User: How does a small protein hold on to a site where aromatic side chains lie beside an exposed strand edge? The target is a UspA domain-containing protein from Saliceae, and the binder is a 65-residue minibinder.

Target: MAGTGKKVMALGMDNSEPSFYALQWTLDHFFVPFGQDPPFKLLIIHAQPPLASVVGFTGPGLVDVIPIMEADSKKRAQNVVEKAREVCNNTGVTNVVVEVVEGDARNVICDAVDRHHASILVVGSHNYGAVKRALLGSVSDHCSHNAHCSVLIVKQPKH

Starting binder: MKKFKNYFKEIPEDWSPEALRKLIKEKYKEFKEEGDDIDYSEFYVDFYLYLAQYIDDVEYIPKER

Structure prediction before any mutation:
């Protein structure tokens, strides 16, 4: 069934500027030029931090806070999804799958690449100008070494 | 990447999406004339990723073979 003949391009993102720059870049270069028949299905992957890490920060005596923190975490993930779909809609690219998975972003993204058999993984990064190579965040550095597909690091310009 | 070596003798100066689209379209015509029946969208992606190793705005890390 796997949409035979159409490869998957995965994009790992959060609510950061480099992530949204990378999303727009991906659409402009690999989707918009092809109109209704792009060469990839776009899979956007957002990792939601595990609640256990948040609860440990707030301390063991605050059990009553857990439902509020859980609702807030879901709202933040919903905001990322909503913004990502808005960017896609604004460019005319609507056939996009967005996954939210609880876990460490490094593991979530690499696992999603394997699960979806993605051909290319896109991640965003800052471009610090004076340094020949962009300073990678822990997610993009991990994925560049560990993802089982080609990786494309999109560098947000400083200016 | 071997299949593109004859088409890439000069590094393009303009890496905007519009300029790259025009370049790749021209190279596609040349590639088709040599008898290979590759789809344009497939050619675009393959050629773009070949060019990505020369683009300063991205870093391309190909899957180890």
């Amino acid at each position: 069934m796997a949409g035979t003949g159409k490869k998957v391009m995965a994009l790992g993102m959060d609510n950061s500027e480099p992530s949204f720059y990378a999303l727009q870049w991906t659409l402009d270069h690999f989707f918009v030029p092809f109109g209704q028949d792009p060469p990839f299905k776009l899979l956007i992957i957002h990792a939601q931090p595990p609640l256990a890490s948040v609860v440990g920060f707030t301390g063991p005596g605050l059990v009553d806070v857990i439902p509020i923190m859980e609702a807030d975490s879901k709202k933040r993930a919903q905001n990322v999804v909503e913004k990502a779909r808005e960017v896609c809609n604004n460019t005319g690219v609507t056939n996009v799958v967005v996954e939210v998975v609880e876990g460490d972003a490094r593991n979530v993204i690499c696992d999603a690449v394997d699960r979806h058999h993605a051909s290319i993984l896109v991640v965003g990064s800052h471009n610090y100008g004076a340094v020949k190579r962009a300073l990678l965040g822990s997610v993009s550095d991990h994925c560049s070494h560990n993802a089982h597909c080609s990786v494309l690091i999109v560098k947000q310009p400083k200016h | 990447m071997k299949k593109f070596k004859n088409y890439f003798k000069e590094i393009p100066e303009d890496w905007s999406p519009e300029a790259l689209r025009k370049l790749i379209k021209e190279k596609y015509k040349e590639f088709k004339e040599e008898g290979d029946d590759i789809d344009y969208s497939e050619f675009y992606v393959d050629f773009y990723l070949y060019l990505a190793q020369y683009i300063d705005d991205v870093e391309y890390i190909p899957k180890e073979r």

Model: It has to cover greasy surface and satisfy backbone hydrogen bonds together. At the start, the binder's third helix lies on target W25, H29, F30 and F34, while its strand pairs with target V151 to K155. Every structure and binding verdict here is a prediction from modelling, not a measurement. Each step is compared with the reference, the best design so far.

User: Binder V58, in the strand, rests on target W25, L152 and V154. Is V58E neutral for binding?

Model: No, it is predicted to be very detrimental, so the starting design remains the reference. No reliable pose emerges. A carboxylate probably cannot afford to shed its water among these nonpolar side chains.

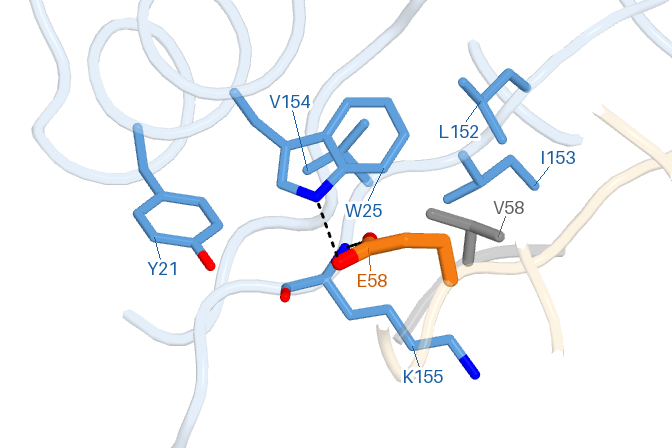
V58E beside target W25, L152 and V154, with the old side chain gray, the new one orange and target residues blue. Throughout, dashed lines are the polar contacts of just the one model drawn; the text follows the consensus of the predictions, so the two can differ.

User: Binder V45, in the third helix, contacts target P39 and F40. Is V45Y an upgrade?

Model: No, a predicted downgrade, and it is dropped. The pose is again uncertain, so any explanation is tentative, but tyrosine may be too bulky for a space that suits valine.

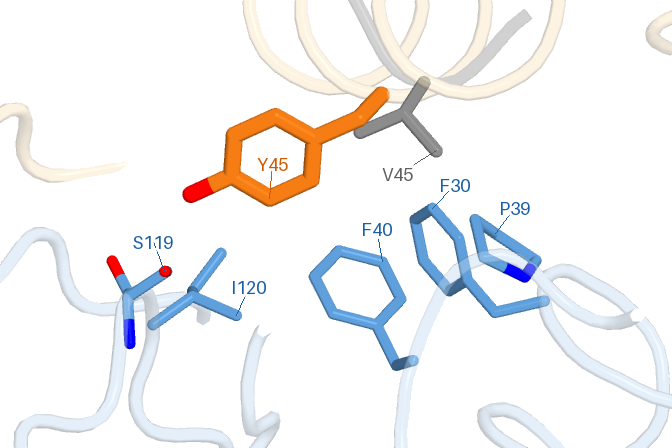
V45Y with target F30, P39, F40 and I120.

User: Binder D56, in the loop before the strand, only grazes target N127 and K155. Does D56P help or hurt?

Model: It is predicted to help, and enters the reference. Proline makes no lasting target contact, though binder L49 takes over from V58 against target L152. It may stiffen the loop leading into the strand.

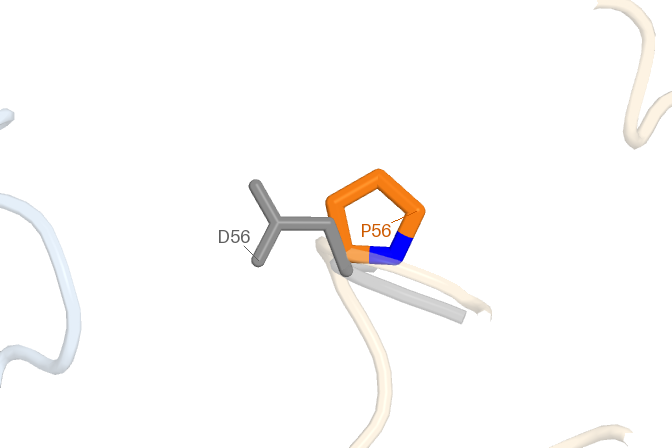
D56P, with no target residue close enough to draw.

User: Binder P17 touches target D28 and H29, and L20 brushes that histidine. Binder E59 pairs its backbone with target I153 and forms a salt bridge with K155. Do P17G, L20R and E59W together weaken or strengthen the grip?

Model: They weaken the modelled grip and are discarded. G17 hardly reaches target H29, while R20 settles against it. W59 keeps the backbone bond and meets target L136, but gives up the salt bridge. That loss or the reduced packing at 17 could be responsible.

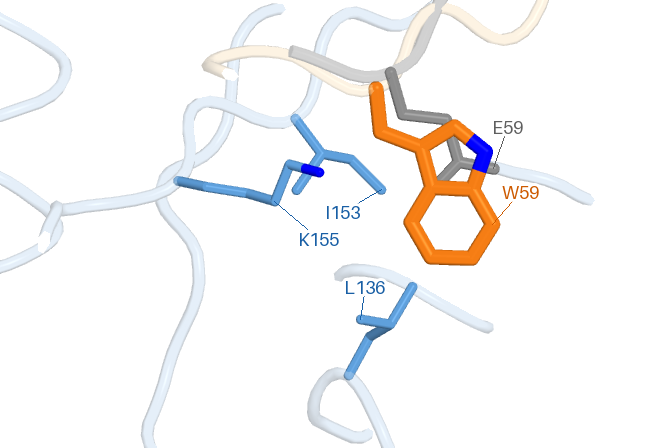
E59W with target L136, I153 and K155.

User: Binder Y48 lies against target W25, H29 and F30, and hydrogen bonds to H29. Is Y48F neutral?

Model: No, it is predicted to be beneficial, and is kept. Phenylalanine retains all three ring contacts without the hydrogen bond, and binder D57 now leans on target K155. The hydroxyl's bond probably does not repay the cost of taking it out of water.

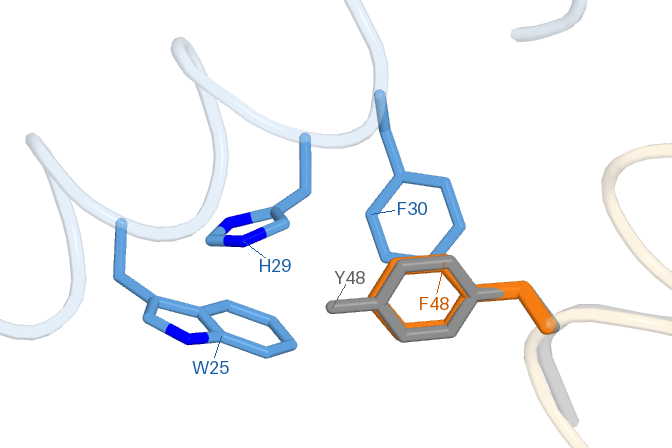
Y48F with target W25, H29 and F30.

User: Binder Y40 touches target F34, D57 bonds to the backbone of target K155, and E59 pairs with that lysine's charge. Is Y40L with D57Y and E59Q an upgrade?

Model: No, a large predicted downgrade, so the reference stands. L40 loses target F34. Y57 reaches target N127 and P157, and Q59 rests on I153 without a salt bridge. Both backbone bonds survive, suggesting that the trouble lies in side-chain packing or charge, though no swap is isolated.

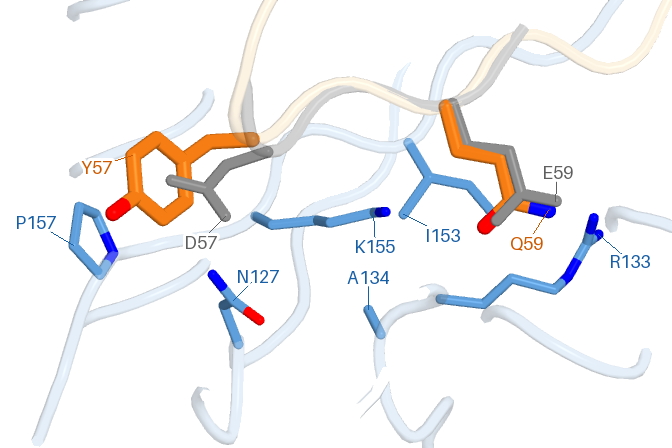
D57Y and E59Q with target N127, I153, K155 and P157.

User: Binder S41 touches target F34, D57 sits against K155, and binder K63 contacts target H148, C149 and S150. Do S41E, D57E and K63R help or hurt?

Model: Neither, by prediction, and they are not kept. E57 gains target Y21 and W25, and R63 moves a hydrogen bond from target H148 to A147. However, E41 brings negative charge near target D37, and binder E59 loses its salt bridge. Gains and losses may cancel.

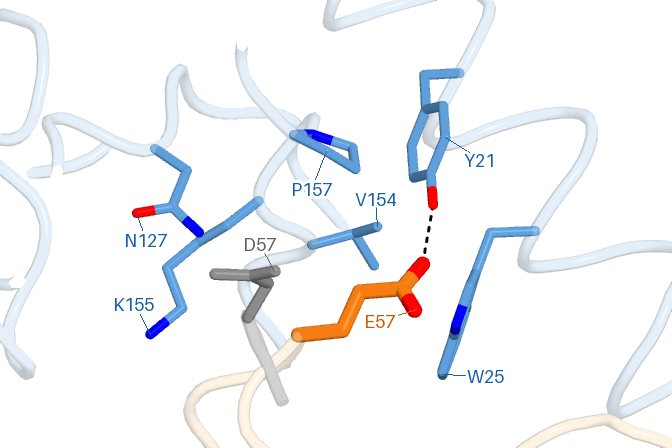
D57E with target Y21, W25 and K155.

User: Binder K32 has no lasting target contact, while S41 and D57 still meet target F34 and K155. Do K32I, S41K and D57G weaken or strengthen the grip?

Model: They strengthen the predicted grip, and all three join the reference. K41 lies along target F34, D37 and P39, bonding to both the backbone and the carboxylate of D37. G57 keeps its backbone bond, and I32 stays off the target. The new charge pair is a plausible reason, but the credit belongs to the set.

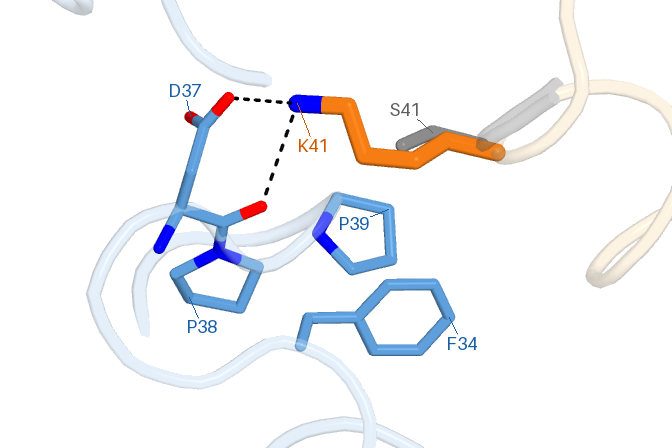
S41K with target F34, D37, P38 and P39.

User: Binder P17, in the second helix, sits against target D28 and H29. Is P17F neutral?

Model: No, the prediction is detrimental, so proline stays. F17 reaches target W25 and H29, but binder R21 loses target P33 and binder Y44 loses its packing on H29. The ring may displace its neighbours, and since the glycine variant also fell behind, proline's compact, rigid shape may matter.

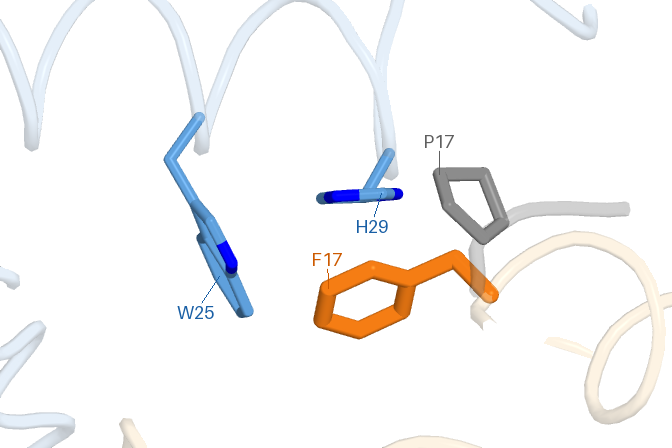
P17F with target W25 and H29, the old binder laid onto the new pose.

User: Binder L20 only skims target H29. Is L20F an upgrade?

Model: No, it is a computed downgrade and is rejected. F20 makes fuller contact with target H29, as arginine did, and nothing else is visibly lost. The contacts do not explain this result.

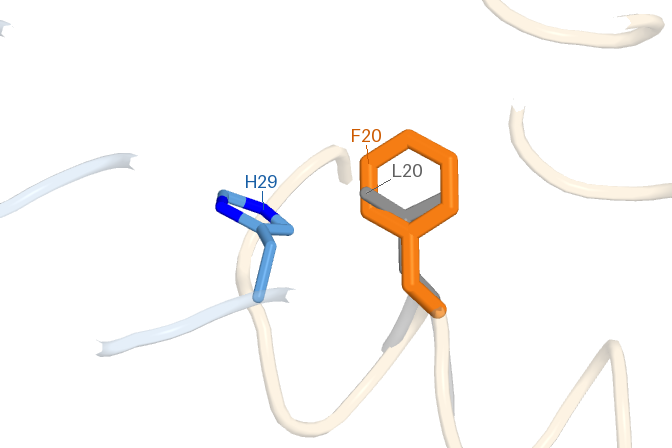
L20F with target H29.

User: Binder E18, E26 and I55 make no lasting contact with the target. Do E18K, E26K and I55M help or hurt?

Model: They help in the model and are carried forward together. The lysines stay off the target, and M55 just grazes target W25. Binder E59 adds packing on target I153, while binder Y60 loses its hydrogen bond to S150. These small shifts offer no clear cause, though overall charge could contribute.

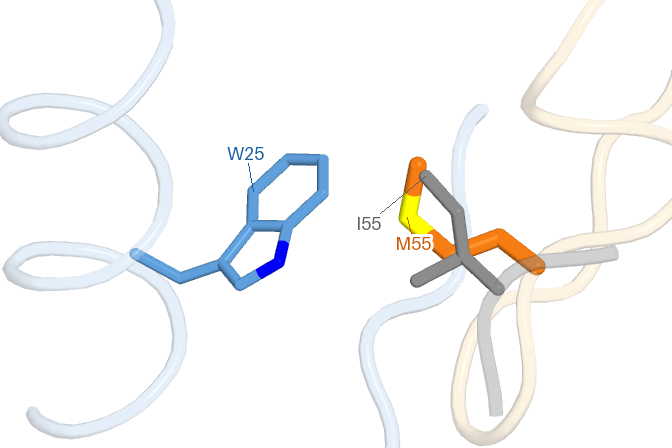
I55M with target W25.

User: Binder R21 touches target P33. Binder Y44 covers target H29, F30 and F34 and bonds to the H29 backbone, while binder F48 covers target W25, H29 and F30. Do R21I, Y44L and F48L weaken or strengthen the grip?

Model: They greatly weaken the predicted grip and are dropped. I21 adds target F34, but both leucines shift toward target P39 and abandon H29. The hydrogen bond and the W25 contact go too, and binder Y40 loses target F34. Leucine probably cannot replace a broad, flat ring here, though the three effects are inseparable.

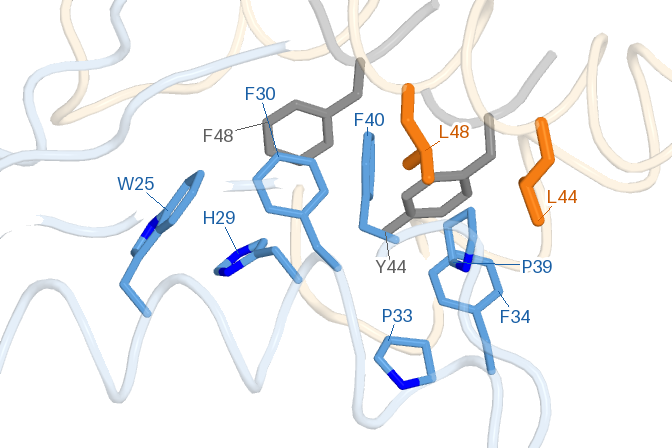
F48L and Y44L with target W25, H29, F30, F34 and P39.

User: Binder K22, in the second helix, has no stable contact with the target. Is K22R neutral?

Model: Yes, it is predicted to be neutral, and lysine stays. Arginine keeps the charge and likewise remains clear of the target.

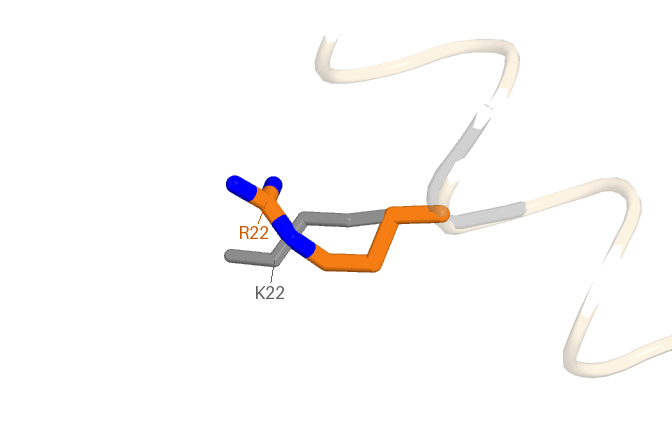
K22R, with no target residue near enough to show.

User: Binder Y60, in the strand, rests on target S150 and L152. Is Y60F an upgrade?

Model: No, more of a sidegrade in the model, so the reference is unchanged. Phenylalanine keeps both contacts. The hydroxyl has already lost its bond to target S150, so the ring probably does the work.

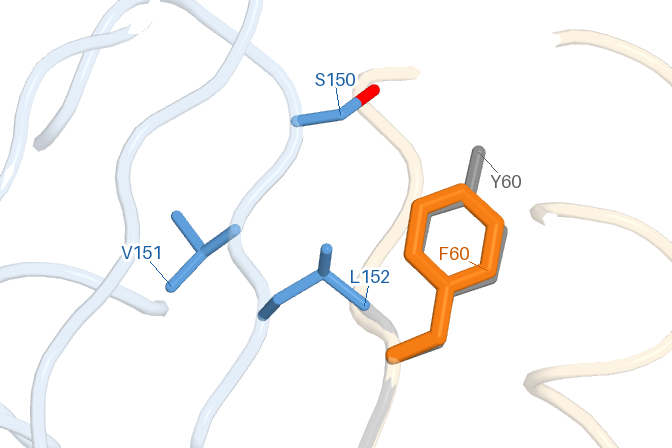
Y60F with target S150, V151 and L152.

User: Binder L49 contacts target I120 and L152, Y60 contacts S150 and L152, and binder K63 lies on target H148 and C149. Do L49F, Y60K and K63E help or hurt?

Model: They are predicted to hurt, and none is kept. F49 adds target F30 and S150, but K60 holds only L152. E63 bonds to target S150 while leaving H148 and C149. Reduced coverage along the strand may outweigh the added packing.

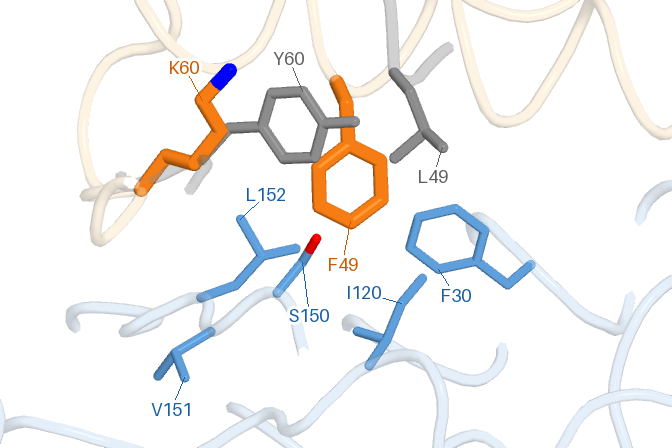
L49F and Y60K with target F30, I120, S150 and L152.

User: Binder L20 brushes target H29, Y44 spans H29, F30 and F34, and binder L49 meets target I120 and L152. Do L20I, Y44D and L49H weaken or strengthen the grip?

Model: The computed grip is far weaker, so the reference holds. I20 leaves the target, D44 touches only target P39, and H49 keeps only I120. Binder Y40 and K41 also lose target F34. Putting polar groups into this greasy patch is a likely cause, though neither is tested alone.

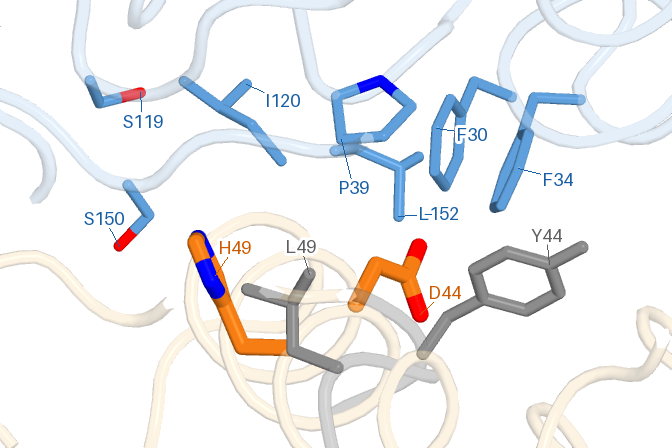
Y44D and L49H with target F30, F34, P39, I120 and L152.

User: Binder E13, in a loop, makes no lasting target contact. Is E13K neutral?

Model: Yes, predicted binding is about the same, and glutamate stays. Lysine also stays off the target, which suggests that extra positive charge is no general benefit.

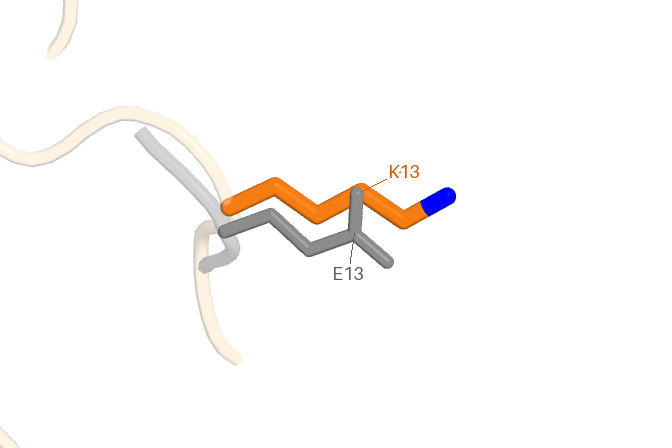
E13K, with no target residue close enough to appear.

User: Binder L20 grazes target H29, binder Y40 touches target F34, and binder F48 lies on target W25, H29 and F30. Is L20E with Y40M and F48L an upgrade?

Model: No, a large predicted downgrade, and it is discarded. E20 hydrogen bonds to target H29, but M40 loses F34 and L48 loses W25. Binder Y44 also lets go of target H29. One new polar bond probably cannot make up for two missing rings, although the blame is shared.

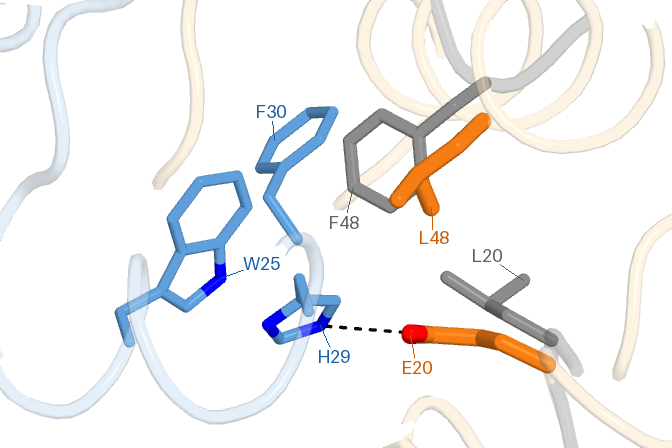
F48L and L20E with target W25, H29 and F30.

User: Which design comes out best?

Model: The one carrying E18K, E26K, K32I, S41K, Y48F, I55M, D56P and D57G. It is predicted to bind far better than the start, with a confidently modelled interface.

Final binder: MKKFKNYFKEIPEDWSPKALRKLIKKKYKEFIEEGDDIDYKEFYVDFFLYLAQYMPGVEYIPKER

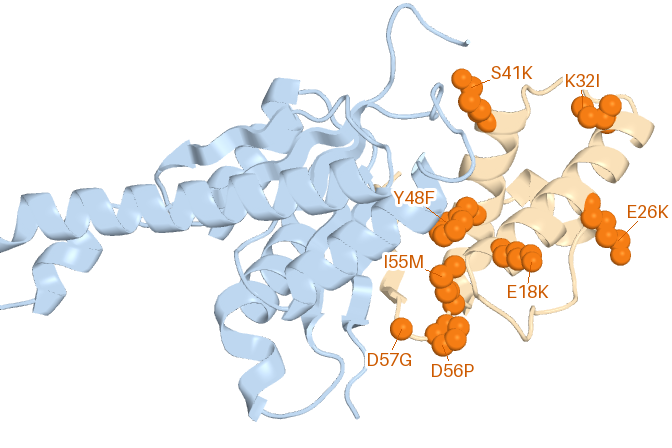
The whole final complex, with the target pale blue, the binder pale orange and side chains that differ from the start as orange spheres.

User: So what does this target want from a binder?

Model: The predictions favor aromatic rings at binder 40, 44 and 48, covering target W25, H29, F30 and F34. Phenylalanine does better than tyrosine at 48, while the case for the rings themselves rests on combined swaps. Beside them, the best design has valine at binder 45, leucine at 49 and a lysine at 41 that reaches target D37.

They also favor a strand paired with target V151 to K155, entered through a proline at binder 56. It carries nonpolar V58 and I61, an acid at 59 near target K155, either aromatic ring at 60, and a basic residue at 63 beside target H148 and C149.

The predictions argue against a negative charge at binder 58, bulky rings at 17, 20 or 45, and sets of swaps that strip aromatic packing from the third helix. An extra contact does not by itself improve predicted binding.